Minibinder mutations against an ACT domain-containing protein from a Candidatus Lokiarchaeota archaeon

Target sequence: MMIKQISVFLENTPGILSRFTSVLMKNNINIRAITVAETADFGILRMIVDRIEDCVQILRENNYLVSVTNVLAVDIPDKPGALHDIAEILGEHEINIEYIYSSIAKNEAVIIFRVGEIEKALKILKDKDIKLLGSNEF

Starting binder sequence: MNLAKIFKKLMKDKDNEERFYIVKEAIEIIVDFLSKKLPSEKVKEAVELKEKFDKRVPNKRFSEWDDEDFELMIELFELLFEIVKENEDKF

Nothing was measured in the lab, and every structure and effect described here is a computed prediction.

1. The P58→K mutant was predicted to be an improved binder. P58, in the binder's third helix, had rested against target G116, whereas the lysine only grazed target N96, G116 and E117. Binder D32 also lost contact with target S67. These contacts did not explain the gain. The mutant became the template, the design on which further mutations were made.

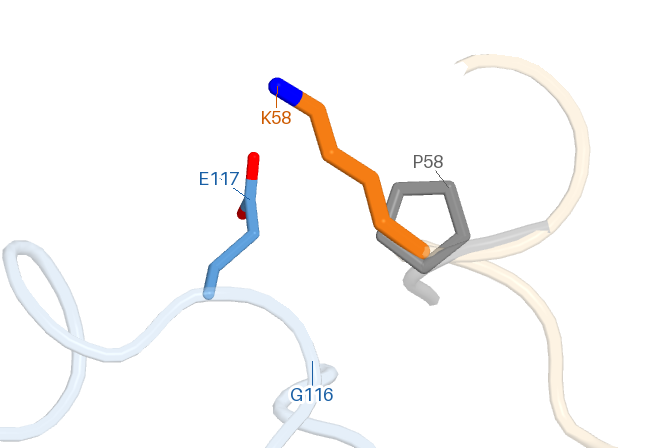
P58→K near target G116 and E117, with the old side chain in gray, the new one in orange and target residues in blue. In every panel, a dashed line is a polar contact in that particular model; a bond that most other predictions lack is treated as absent in the text.

2. The N59→T/R61→Y mutant was modelled as binding more strongly than the template. In this binder loop, T59 stayed against target E117 without the asparagine's hydrogen bond. R61 had only brushed target G91 and N96, but the tyrosine lay against target E94 and N96. A broad ring may suit that surface better than a flexible arginine, although the two mutations were not separated. Both were carried forward.

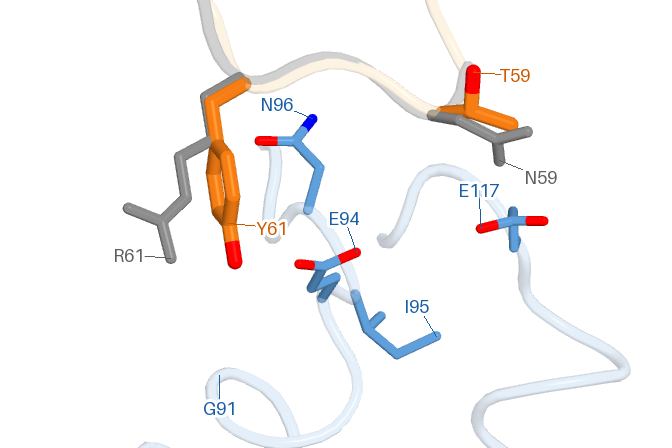
N59→T/R61→Y with target G91, E94, I95, N96 and E117.

3. Y61→T was predicted to be highly detrimental to binding. Threonine made no lasting contact where the ring had met target E94 and N96, and binder K58 and T59 came away from target G116 and E117. The tyrosine's reach appeared to help hold this whole stretch against the target, and Y61 was retained.

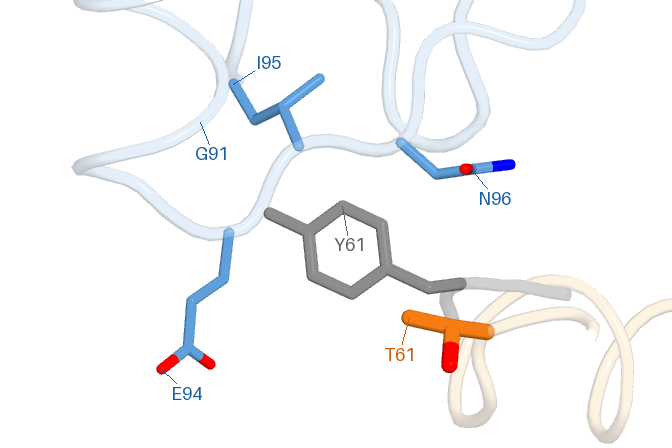
Y61→T with target G91, E94, I95 and N96.

4. With E25→A, predicted affinity fell far below the template's. From the binder's second helix, E25 had hydrogen-bonded to target Q5, S7 and Y99 and formed salt bridges with target R46 and R114. Alanine touched only target I44, and binder E28 lost its own bridge to R114. A methyl group cannot accept hydrogen bonds or offset the arginines' charge, which probably accounted for the drop.

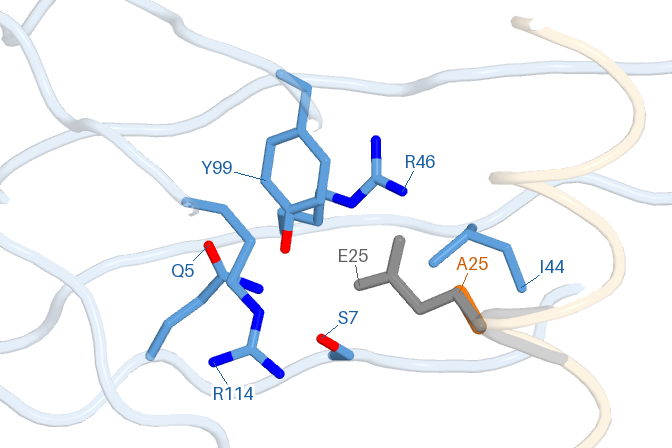
E25→A with target Q5, S7, I44, R46, Y99 and R114.

5. The I6→T mutant was predicted to be a roughly equivalent binder. I6, in the binder's first helix, had touched target D41 and F42, and threonine kept the F42 contact. The position seemed to tolerate a smaller, more polar side chain, but the template stayed unchanged.

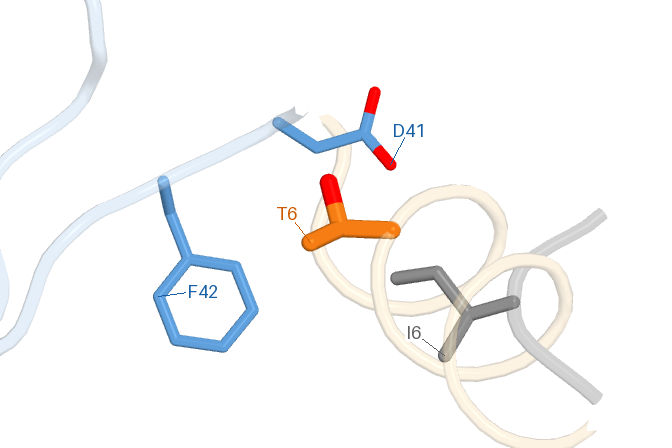
I6→T near target D41 and F42, with the old binder overlaid on the new pose.

6. The E28→K/F33→Q mutant was expected to bind less strongly than the template. Both positions lay in the binder's second helix. K28 gave up the salt bridge to target R114 for a hydrogen bond to the backbone of target V68 and contact with T69. Q33 stayed against target L65, as the phenylalanine had, and hydrogen-bonded to target R60. Binder E25 and D32 lost their bridges to target R114 and R60, respectively. The new hydrogen bonds apparently did not make up for the lost charge pairs or the missing ring.

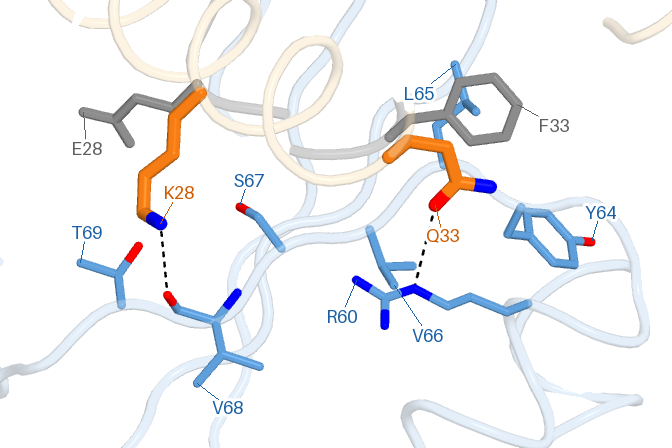
E28→K/F33→Q with target R60 and the stretch from Y64 to T69.

7. I22→L/Y61→R was predicted to be detrimental to binding. In the binder's second helix, L22 kept target A37 and F42 but exchanged T39 for E38 and I44, while binder I29 lost contact with that same I44. Back at position 61, arginine only skimmed target N96. Losing the ring was a plausible cause, though the leucine could also have contributed.

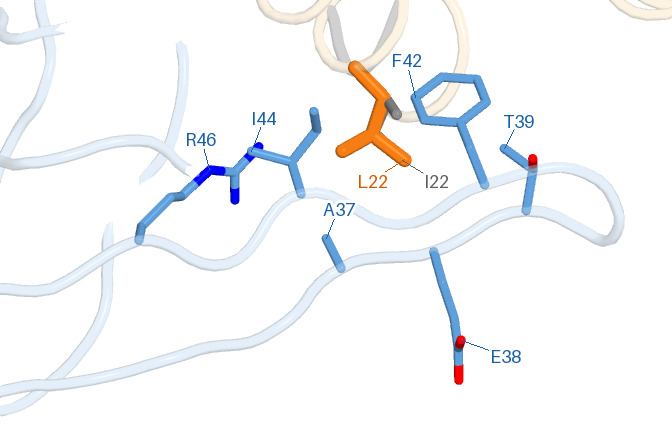
I22→L with target A37, E38, T39, F42, I44 and R46.

8. For K5→M/A26→K, predicted affinity decreased sharply, and the binder could not be placed reliably on the target. In the template, K5 in the first helix had formed a salt bridge with target D41, and A26 in the second had sat against target F9 and F42. A long, charged lysine would probably fit poorly against those rings, but the effect could not be separated from removal of the K5 charge.

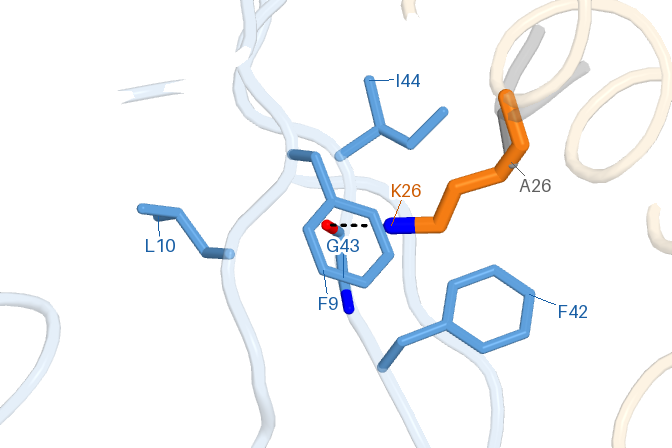
A26→K with target F9, L10, F42, G43 and I44.

9. The I29→F/K60→L mutant was predicted to be a severely impaired binder, with no dependable bound arrangement. I29, in the binder's second helix, had nestled among target S7, V8, F9, I44, L65 and V66, while K60 in the binder loop had hardly reached target N96. A rigid ring crowding the isoleucine's site seemed the likelier cause, although both mutations came together.

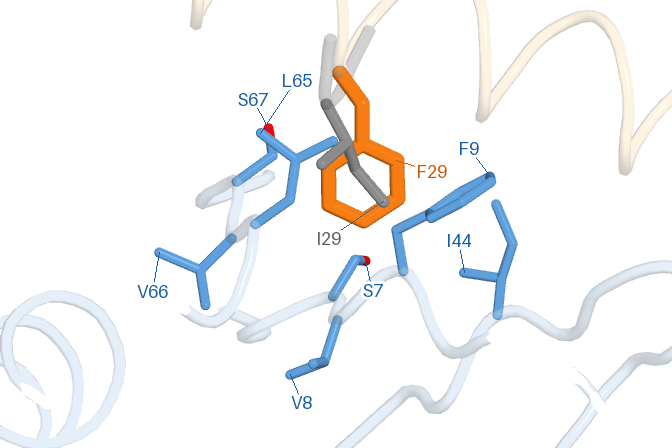
I29→F with target S7, V8, F9, I44, L65, V66 and S67.

10. The D32→A/K36→Y mutant was predicted to bind more strongly than the template. Further along the binder's second helix, A32 gave up the aspartate's salt bridge with target R60 but still touched target S67, which binder I29 now reached too. K36 had placed a positive charge near target R60, whereas tyrosine lay against that arginine. Replacing repulsion with an aromatic contact may have outweighed the lost bridge. Neither mutation was tested alone, and both entered the template.

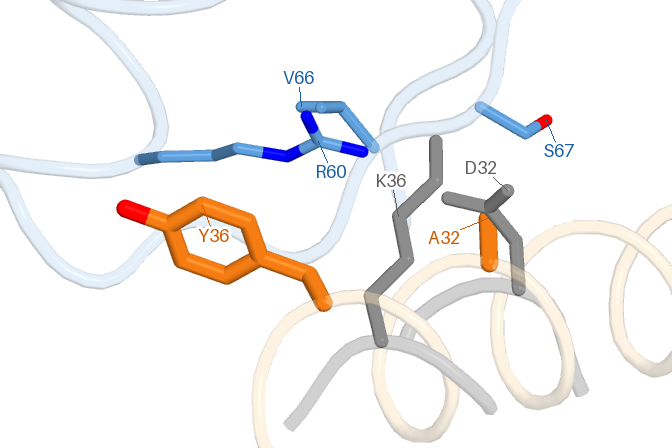
D32→A/K36→Y with target R60, V66 and S67.

11. M1→L was predicted to be detrimental to binding. The binder's N-terminal methionine had touched target F9, but leucine met target L65 instead, and binder I6 picked up F9. Binder I29 and T59 lost contact with target S67 and E117, respectively. The unbranched methionine may have fitted this spot with less disturbance to the rest of the interface.

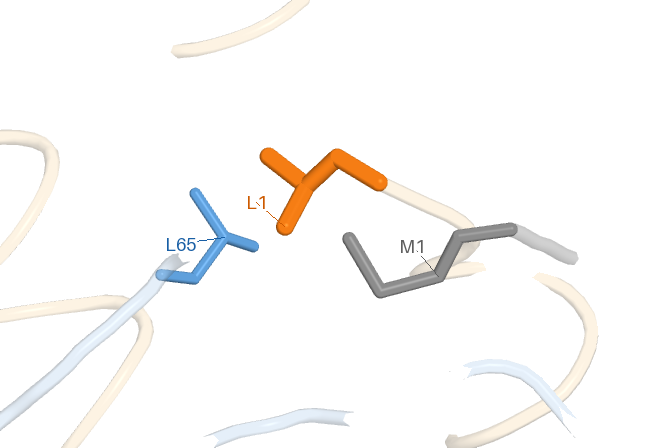
M1→L near target L65, with the old binder overlaid on the new pose.

12. With T59→H, computed affinity decreased relative to the template. Histidine kept the loop's contact with target E117 and added a hydrogen bond to it, while binder M1 gained contacts with target E11 and F42. These additions left the decline unexplained, and showed that an extra hydrogen bond need not improve a design.

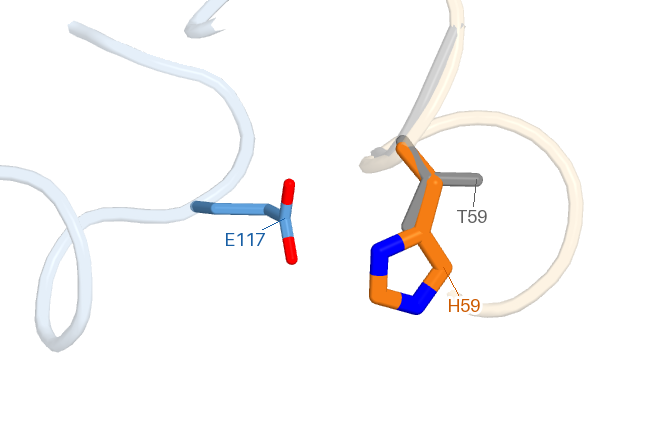
T59→H beside target E117.

13. The Y21→A mutant was predicted to be a greatly impaired binder. Y21, in the binder's second helix, had hydrogen-bonded to target N96 and leaned on target E98, and alanine held neither. Binder E25 also lost its hydrogen bond to target Q5 and some contact with target S7 and R46. The tyrosine therefore seemed both to grip the target and to help seat the glutamate one turn away.

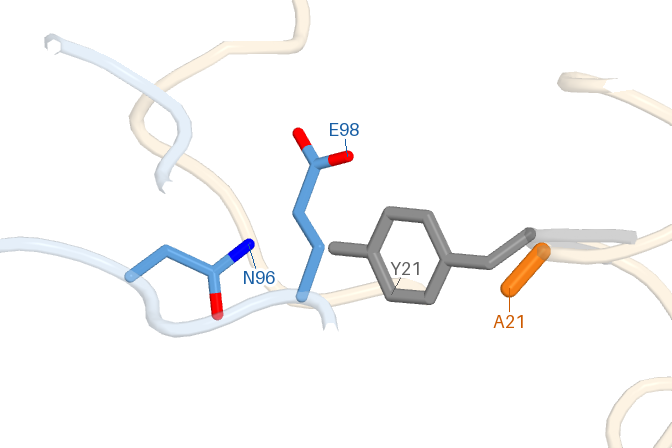
Y21→A with target N96 and E98.

14. The I6→T/I22→L mutant was modelled as binding less strongly than the template. This time T6 had no stable contact with target F42. L22 kept target A37 and gained I44, but let go of T39 and F42. Binder E25 and T59 also lost their links to target Q5 and E117, respectively. Since I6→T alone had been about neutral on an earlier template, the leucine's different branching was the likelier cause.

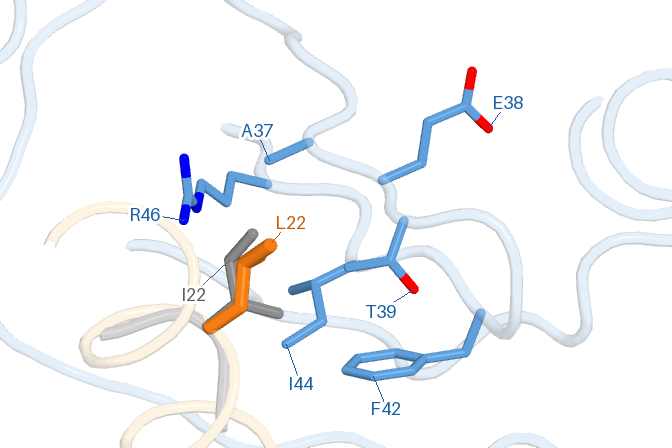
I22→L with target A37, E38, T39, F42, I44 and R46.

15. M1→W/E28→K was predicted to be detrimental to binding. Tryptophan kept target F9 and spread onto E11 and L65. K28 hydrogen-bonded to target T69 and the V68 backbone, but put a positive charge beside target R114, the glutamate's former partner. Binder E25 also came away from target Y99. Both mutants carrying K28 had fared worse, consistent with a preference for an acid there, though neither isolated it.

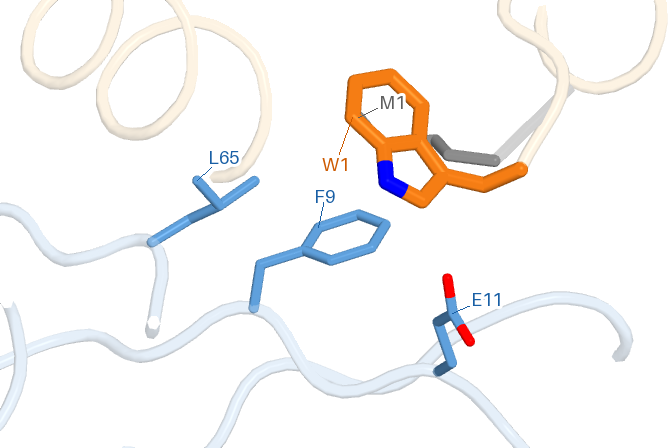
M1→W with target F9, E11 and L65.

16. For I22→L/Y61→T, predicted affinity was far lower than the template's. L22 touched target A37 and F42 and again traded T39 for I44. T61 failed to hold target E94 and N96, and binder K58 and T59 slipped off target G116 and E117. This repeated the pattern of Y61→T alone, so losing the tyrosine was probably enough to cause the drop.

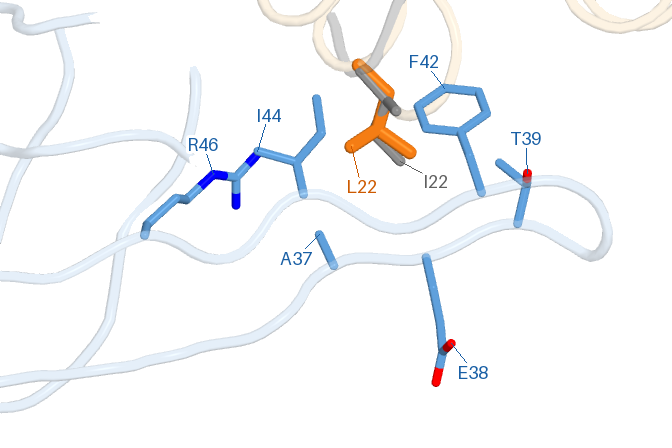
I22→L with target A37, E38, T39, F42, I44 and R46.

17. The I29→W mutant was predicted to be a severely impaired binder, and no trustworthy complex was obtained. The isoleucine had fitted between target S7 to F9, I44 and L65 to S67. Tryptophan was probably too bulky for this largely nonpolar site on the target's strands. As a single mutation, it supported the earlier suspicion about phenylalanine at this position.

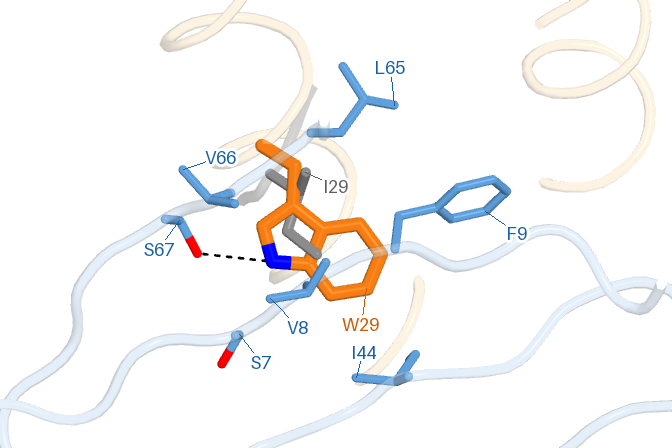
I29→W with target S7, V8, F9, I44, L65, V66 and S67.

18. The T59→P/K60→D mutant was expected to bind much less strongly than the template. P59 lost the contact with target E117, while D60, like the lysine, only grazed target N96. Binder K58, Y61 and E25 lost their links to target G116, N96 and Q5, respectively. Proline may have distorted the loop, or aspartate may have been unwelcome near the target's acidic E94 and E117.

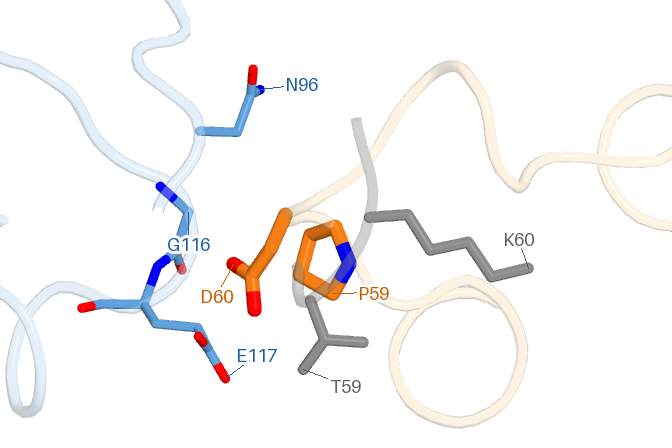
T59→P/K60→D with target N96, G116 and E117.

19. Y21→N/E25→H was predicted to be highly detrimental to binding. N21 kept neither of the tyrosine's contacts with target N96 and E98. H25 hydrogen-bonded to target R46 and E98 and touched Y99, but lacked the glutamate's salt bridge to R46 and its hydrogen bonds to target Q5, S7 and Y99. As with alanine at either position, the replacements probably lacked the necessary reach or charge.

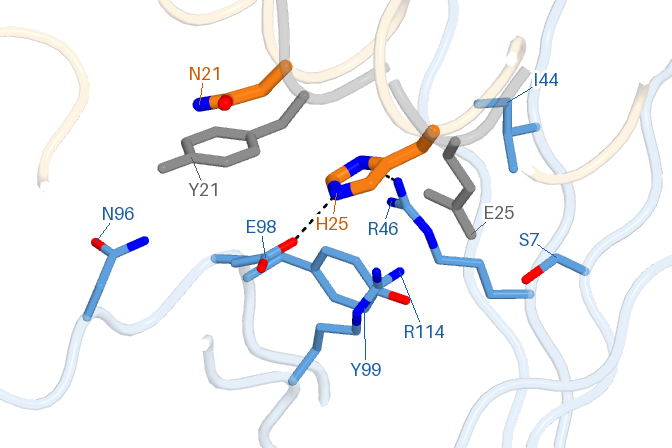
Y21→N/E25→H with target S7, I44, R46, N96, E98, Y99 and R114.

The best design overall was mutant 10, which carried D32→A/K36→Y/P58→K/N59→T/R61→Y. It was predicted to bind far better than the starting design, with a confidently modelled interface.

Final binder sequence: MNLAKIFKKLMKDKDNEERFYIVKEAIEIIVAFLSYKLPSEKVKEAVELKEKFDKRVKTKYFSEWDDEDFELMIELFELLFEIVKENEDKF

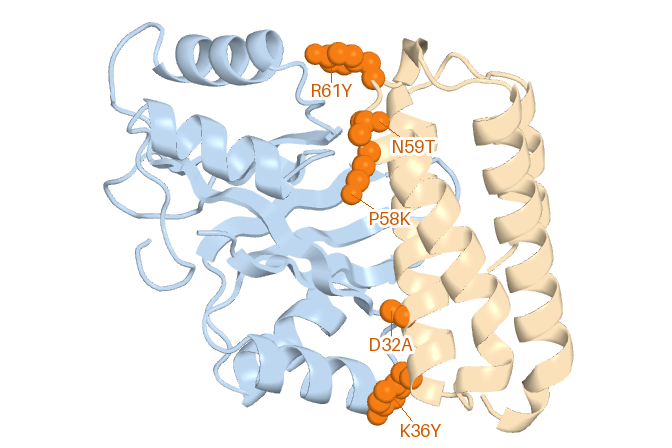
The final complex, with the target in pale blue, the binder in pale orange and the side chains that differ from the start as orange spheres.

The predictions favored an interface carried by the binder's second helix. Position 25 called for a glutamate facing target Q5, S7, R46 and Y99, position 21 for a tyrosine reaching target N96 and E98, and position 29 for a compact aliphatic side chain, isoleucine, in the site around target F9, I44 and L65. A second point of attachment came from binder Y61 against target E94 and N96, accompanied by K58 and T59 at target G116 and E117.

Less certainly, because the evidence came from paired mutations, the predictions favored binder I22 and a small residue at 26 against target F42, an acid at 28 opposite target R114, and A32 with Y36 near target S67 and R60. At position 1, methionine was preferred to leucine, while position 6 tolerated threonine as a single mutation.

The changes to avoid, on these predictions, were shortening either tyrosine at 21 or 61, removing the acid at 25 and putting a large ring at 29. Lysine at 26 or 28, leucine at 22, and histidine or proline at 59 also appeared only in designs with weaker predicted binding.